Substitutions in a minibinder against a DsrE family protein

The target is a DsrE family protein from the Terrabacteria group.

Target sequence: MAVITVKVSGAPYGSEAFYNTMRFVLAALSEGHEVNVFLLGDAVAAARKGQETPEFPGLLEGAMPNAEELLKSAIRMGARVKACGVCCKQRAITQEDMVEGCSIGSMKDLANWIVYSDKSVDF

Starting binder sequence: QNFYELEEEIEDMYDYHRDRGLSFEAFRRAIVKFLNRVKNDPELIKYYTFLRHHAYMRLMKFLRQ

Predicted starting complex, target first:
Amino acid sequence: MAVITVKVSGAPYGSEAFYNTMRFVLAALSEGHEVNVFLLGDAVAAARKGQETPEFPGLLEGAMPNAEELLKSAIRMGARVKACGVCCKQRAITQEDMVEGCSIGSMKDLANWIVYSDKSVDF
Amino acid sequence: QNFYELEEEIEDMYDYHRDRGLSFEAFRRAIVKFLNRVKNDPELIKYYTFLRHHAYMRLMKFLRQ
């Protein structure tokens, strides 16, 4: 059992980067590790409430995969999540705009998380 | 059964259908059956959102071939 800090800066849509980050987070939590997730840059948008994706007829029932739902699932499994405050301000995202379990954090918070973790990984 | 093994099941289904030239609908039905099993199992349901996402990406990849 270890403490892992995960830093992600890639956009939550348009590539697989955010999904790969979240499935790593899920895998680490499933192995009994503690996981900290710090959202930077474009990744802070994953934390916005009310993301709606369309259905794709003929594929699967329900809406296409949704970054908010991935993040909420990780939070429910025990991930600690912070989003860079400056990055959020630059994108007009406030604490009230974010899903429960995600809070505004600073570069000091990230530095402390990394210093006091056993491992850190960037996506 | 852990998350890694479930992800591998999706990859195996993708490879099987691709390698044998089976239809998209055959692959989709296999995926739906798999996802229903995950959703209905109390020990696996915690993985459902992630496995559905993984399956979605493989369905899209198969469709684009």

All structures here are models, and the effects on binding are predicted from them, not measured.

Trial 1. What do K46S and F50V, both in the binder's third helix, do to the starting design?

Prediction: Binding is essentially unchanged, and the starting design remains the incumbent. Ser46 rests against the target's Met77, which Lys46 only grazed. Val50 keeps Phe50's contacts with the target's Arg23, Leu26 and Leu70 but loses Met22, Ser73 and a backbone hydrogen bond to Tyr19. The effects may both be small, or they may cancel.

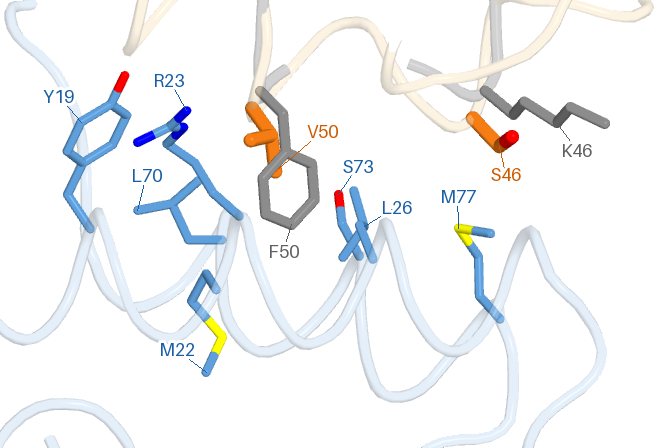
F50V and K46S near the target's Arg23, Leu26, Leu70 and Met77, with old side chains gray, new ones orange and target residues blue. Throughout, dashed lines are the polar contacts of just the one model drawn; the text goes by what most predictions agree on, which may be fewer bonds.

Trial 2. How does the binder fare with H53M and H54D in the third helix?

Prediction: It is predicted to bind better, and both substitutions enter the incumbent. Met53 retains the histidine's contacts with the target's Tyr19, Pro65 and Leu70 and adds Met64. His54 hardly reached the target's Tyr19, whereas Asp54 lies against it, hydrogen-bonds to it and forms a salt bridge with the target's Arg23. A flexible nonpolar chain and a carboxylate both seem well matched to these surroundings, though their shares of the gain are unknown.

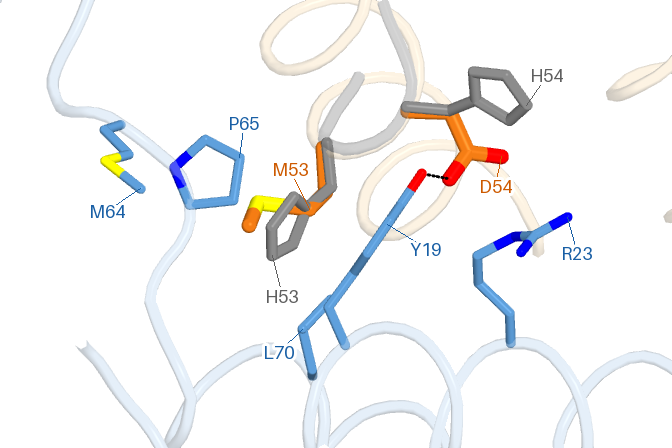
H53M and H54D with the target's Tyr19, Arg23, Met64, Pro65 and Leu70.

Trial 3. What follows from Y47R and L59F, also in the third helix?

Prediction: The variant falls far behind in the prediction, and the incumbent stays. Binder Tyr47 had lain against the target's Ser30 and Met77, and binder Leu59 against the target's Leu59 and Leu60. The variant cannot be placed reliably, so its contacts are unknown. A charge beside the methionine or a bulkier ring among the leucines could be responsible.

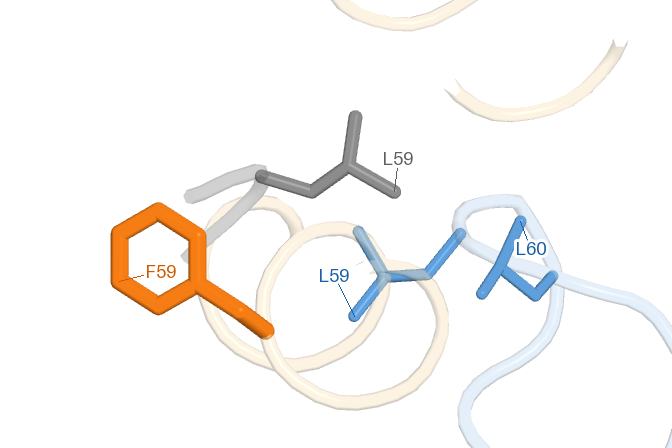
L59F, overlaid on the incumbent's pose, with the target's Leu59 and Leu60.

Trial 4. What does K46S do alone?

Prediction: This design is predicted to bind worse and is set aside. Ser46 again meets the target's Met77 more closely than lysine did, while binder Phe3 loses contact with the target's Arg23. The local contacts do not explain the decline.

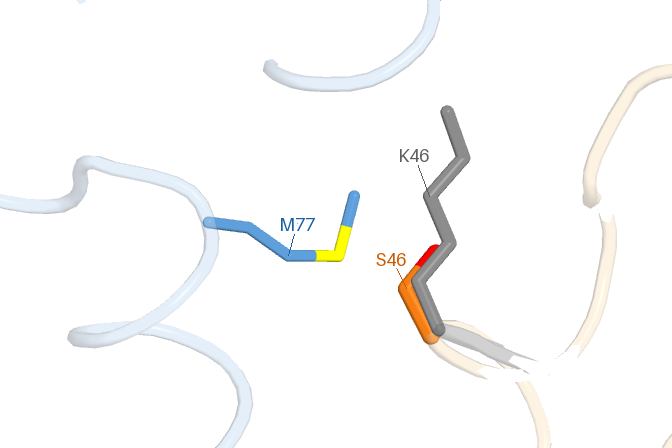
K46S beside the target's Met77.

Trial 5. How does E7M in the first helix combine with Y47L in the third?

Prediction: Predicted binding is far worse, so neither is kept. No dependable pose emerges. Methionine cannot make Glu7's salt bridge with the target's Arg23, and leucine may not span the target's Ser30 and Met77 as the tyrosine ring does. Either loss could matter.

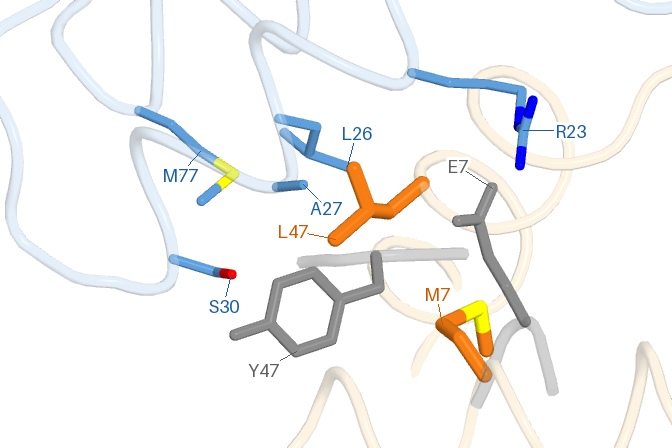
E7M and Y47L, overlaid on the incumbent's pose, near the target's Arg23, Ser30 and Met77.

Trial 6. What happens with the third-helix neighbors R52K and M53Y?

Prediction: The pair comes out behind the incumbent and is dropped. Arg52 hydrogen-bonded to the backbone of the target's Glu61 and Ala63, and Lys52 keeps only the Glu61 bond. Tyr53 still touches the target's Tyr19, Met64 and Pro65 but loses Leu70. Binder Asp54 and Met57 also stop packing against the target's Tyr19, and Met57 leaves Glu16, suggesting that the rigid ring may disturb its neighbors.

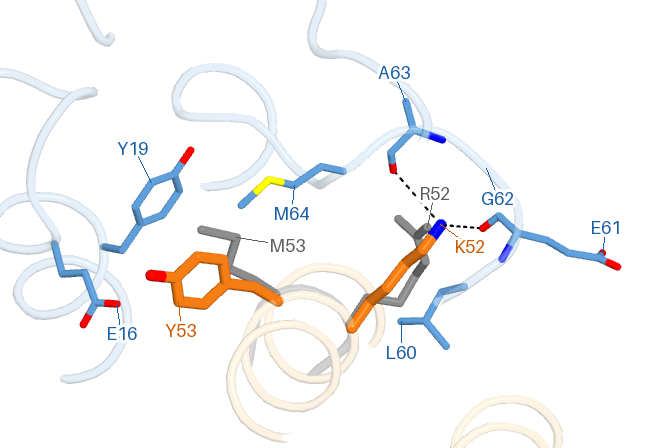
R52K and M53Y with the target's Glu16, Tyr19 and Leu60 through Met64.

Trial 7. What is the effect of F24L in the second helix with Y47P in the third?

Prediction: The variant is predicted to bind far worse, with no trustworthy pose, and the incumbent stands. Phe24 had packed against the target's Leu59, and Tyr47 against its Ser30 and Met77. Both rings are gone, and proline, which lacks a backbone NH, may also distort the helix.

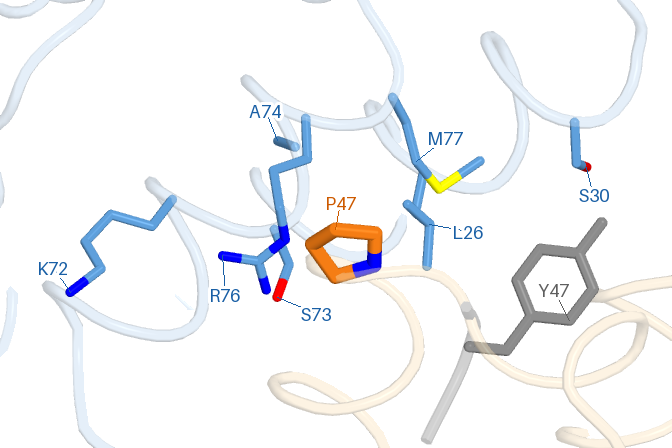
Y47P, overlaid on the incumbent's pose, near the target's Leu26, Ser30, Ser73 and Met77.

Trial 8. What does F50V do by itself, with Met53 and Asp54 now present?

Prediction: It comes out ahead in the prediction and joins the incumbent. Val50 stays against the target's Arg23 and Leu26, giving up Phe50's contacts with Met22, Leu70 and Ser73. Fewer contacts do not explain a gain, but a compact nonpolar group may let the helix settle more comfortably. In trial 1, K46S may have masked this benefit, although the background differed.

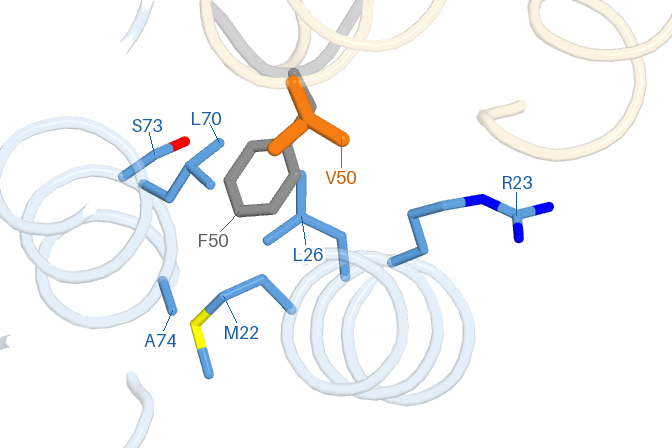
F50V among the target's Met22, Arg23, Leu26, Leu70 and Ser73.

Trial 9. How do V50T and R52T in the third helix compare with the incumbent?

Prediction: They come out far behind and are discarded. The model gives no reliable placement. Threonine resembles valine in shape but would bring a hydroxyl toward the target's Leu26. At binder position 52, it is probably too short to replace arginine's hydrogen bonds to the backbone of the target's Glu61 and Ala63.

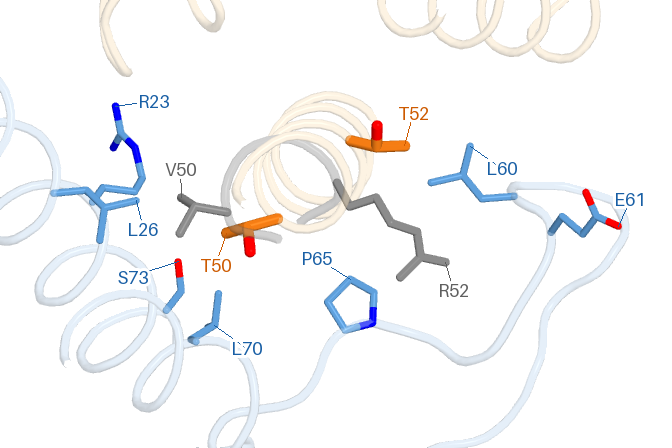
V50T and R52T, overlaid on the incumbent's pose, near the target's Arg23, Leu26, Glu61 and Pro65.

Trial 10. What comes of F3N in the first helix and T49H in the third?

Prediction: Modelled binding is far worse, leaving the incumbent in place. Phe3 covered the target's Arg23, Leu26 and Ala27, while Asn3 packs only against Leu26 and hydrogen-bonds to the Arg23 backbone. His49 keeps Thr49's contact with the target's Glu69 but loses Leu70 and Ser73. Binder Tyr4 gains a hydrogen bond to the target's Glu31, yet the new polar bonds apparently cannot make up for the lost packing.

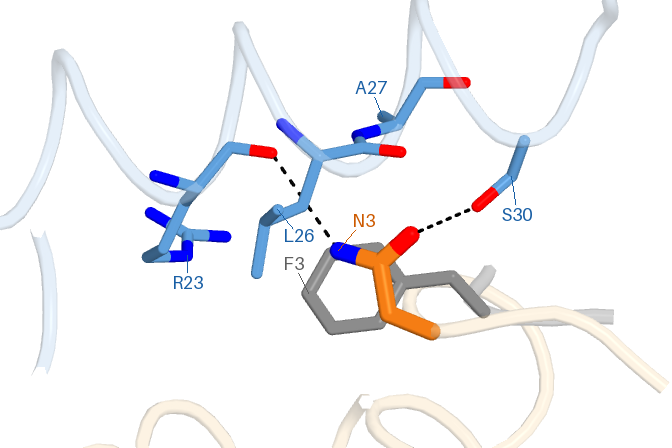
F3N with the target's Arg23, Leu26, Ala27 and Ser30.

Trial 11. What do T49I and D54L do in the third helix?

Prediction: The design is predicted to bind far worse and is not kept. Ile49 holds on to the target's Glu69 and Leu70 but loses Ser73. Leu54 only brushes the target's Tyr19, forfeiting aspartate's hydrogen bond to it and the salt bridge with Arg23. Those polar losses are the likelier cause, though neither substitution is tested alone.

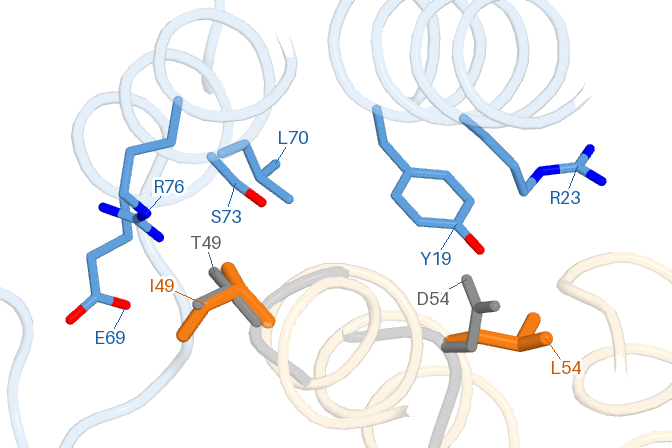
T49I and D54L near the target's Tyr19, Arg23, Glu69, Leu70 and Ser73.

Trial 12. How does the binder respond to R28Y in the second helix and L59N in the third?

Prediction: It drops far behind the incumbent, which is retained. There is no credible pose to inspect. Binder Arg28 and Leu59 had both rested on the target's Leu59, with binder Leu59 also reaching its Leu60. Polar asparagine probably suits these leucines poorly, and tyrosine may not fit where flexible arginine did.

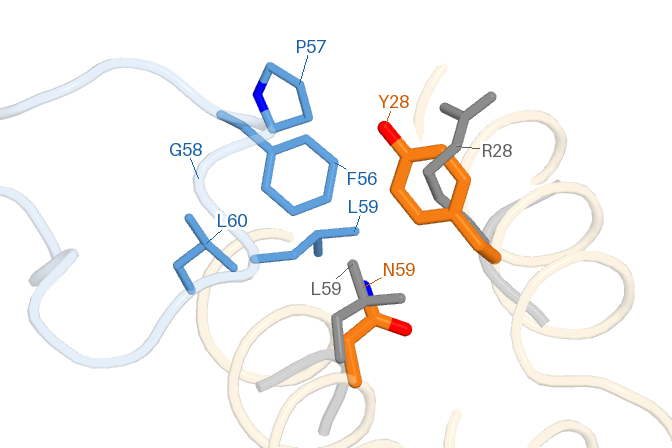
R28Y and L59N beside the target's loop from Phe56 to Leu60.

Trial 13. What does M53F do in the third helix?

Prediction: Binding is predicted to be worse, so Met53 stays. Phe53 keeps methionine's contacts with the target's Tyr19 and Pro65 and adds Leu70, but binder Arg52 loses its contact with Pro65. Together with the tyrosine in trial 6, this suggests that a ring here fits less easily than a flexible chain.

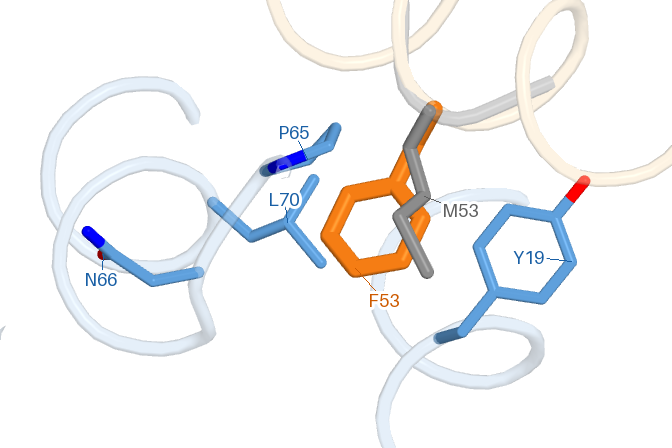
M53F with the target's Tyr19, Pro65, Asn66 and Leu70.

Trial 14. What results from Y4L in the first helix together with R52F in the third?

Prediction: The pair is predicted to bind far worse and is left behind. Its position on the target is unresolved. Tyr4 had only skimmed the target's Glu31, whereas Arg52 bonded to the backbone of its Glu61 and Ala63 and lay against Pro65, making R52F the stronger suspect.

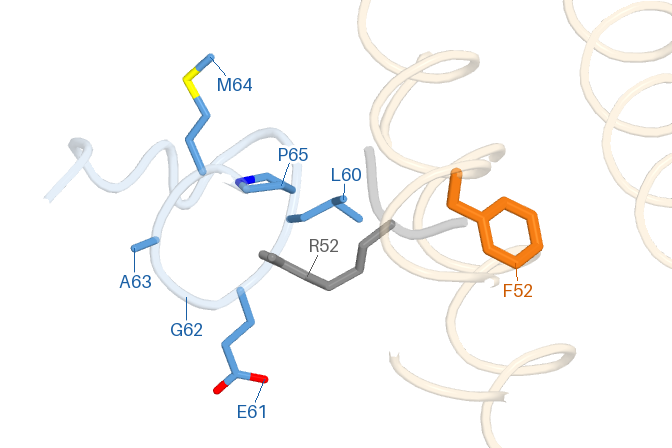
R52F from the paired variant, overlaid on the incumbent's pose, with the target's Leu60 through Pro65.

Trial 15. What does R52F do without Y4L?

Prediction: It too comes out far behind, again without a reliable pose, and Arg52 stays. R52F is therefore sufficient for a large predicted loss. The likely reason is that a phenyl ring cannot donate hydrogen bonds to the backbone carbonyls of the target's loop.

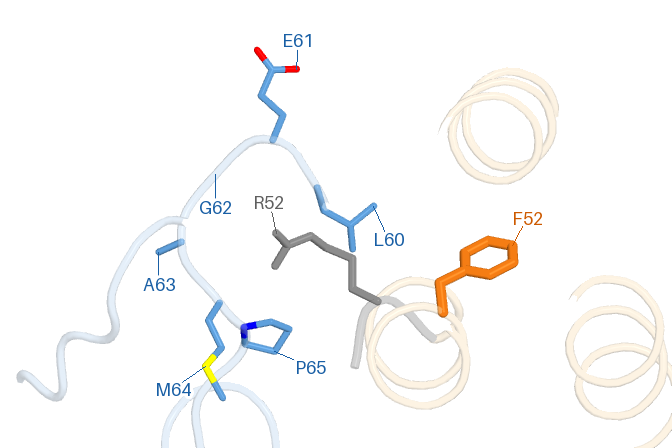
R52F alone, overlaid on the incumbent's pose, with the target's Leu60 through Pro65.

Trial 16. How does R52K fare alongside M60F in the third helix?

Prediction: The pair is predicted to bind better and becomes the incumbent. Lys52 loses the bond to the target's Ala63 but keeps the Glu61 backbone bond and the Pro65 contact, and adds packing against Leu60. Met60 touched only the target's Leu59, while Phe60 also reaches Phe56 and Met64. Binder Met53 regains the target's Met64. The broader nonpolar coverage plausibly helps, but neither substitution is isolated, and R52K also appeared in the losing pair of trial 6.

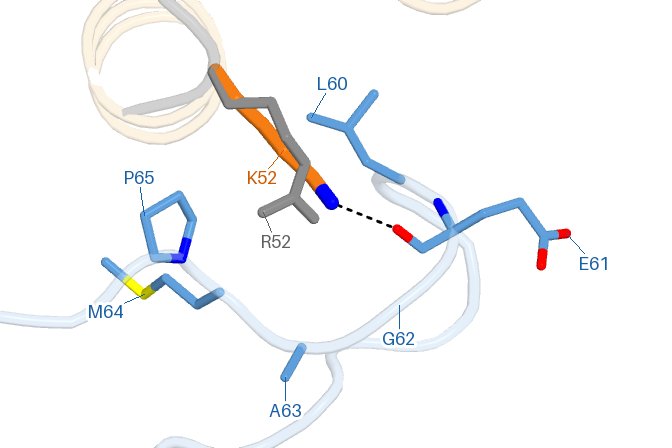
R52K with the target's Leu60, Glu61, Gly62, Ala63, Met64 and Pro65.

This incumbent is the best design overall. It carries F50V, R52K, H53M, H54D and M60F, and is predicted to bind far better than the start.

Final binder sequence: QNFYELEEEIEDMYDYHRDRGLSFEAFRRAIVKFLNRVKNDPELIKYYTVLKMDAYMRLFKFLRQ

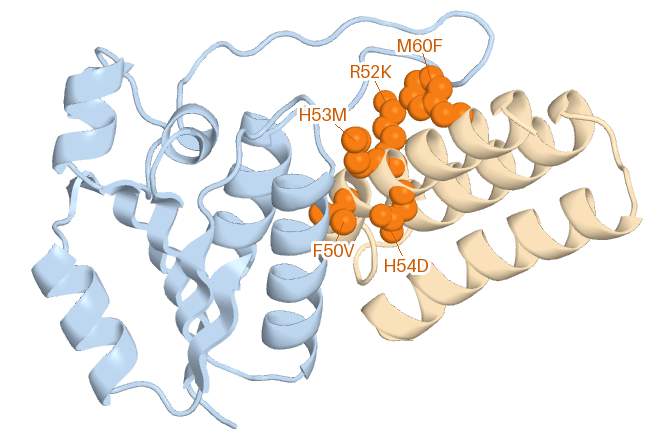
The final complex, with the target pale blue, the binder pale orange and side chains that differ from the start shown as orange spheres.

Against the target's helices, the predictions favor nonpolar packing flanked by acidic groups. Binder Phe3 and compact Val50 cover the target's Leu26, Tyr47 meets its Ser30 and Met77, and small Thr49 sits by its Glu69 and Leu70. Binder Glu7 and Asp54 pair with the target's Arg23, and Asp54 also hydrogen-bonds to its Tyr19, against which the flexible Met53 and Met57 lie.

At the target's loop, they favor a long, positively charged hydrogen-bond donor at binder position 52, directed at the Glu61 backbone. Around it, binder Phe24, Arg28, Leu35, Tyr56, Leu59 and Phe60 together cover the target's Phe56, Leu59, Leu60, Met64 and Pro65, mostly through aromatic and aliphatic packing.

The predictions most directly disfavor phenylalanine at binder positions 52 and 53 and serine at 46, and they prefer valine to phenylalanine at 50. Paired substitutions also caution, less conclusively, against removing the acids at 7 and 54, replacing Tyr47, or making positions 3, 50 and 59 polar.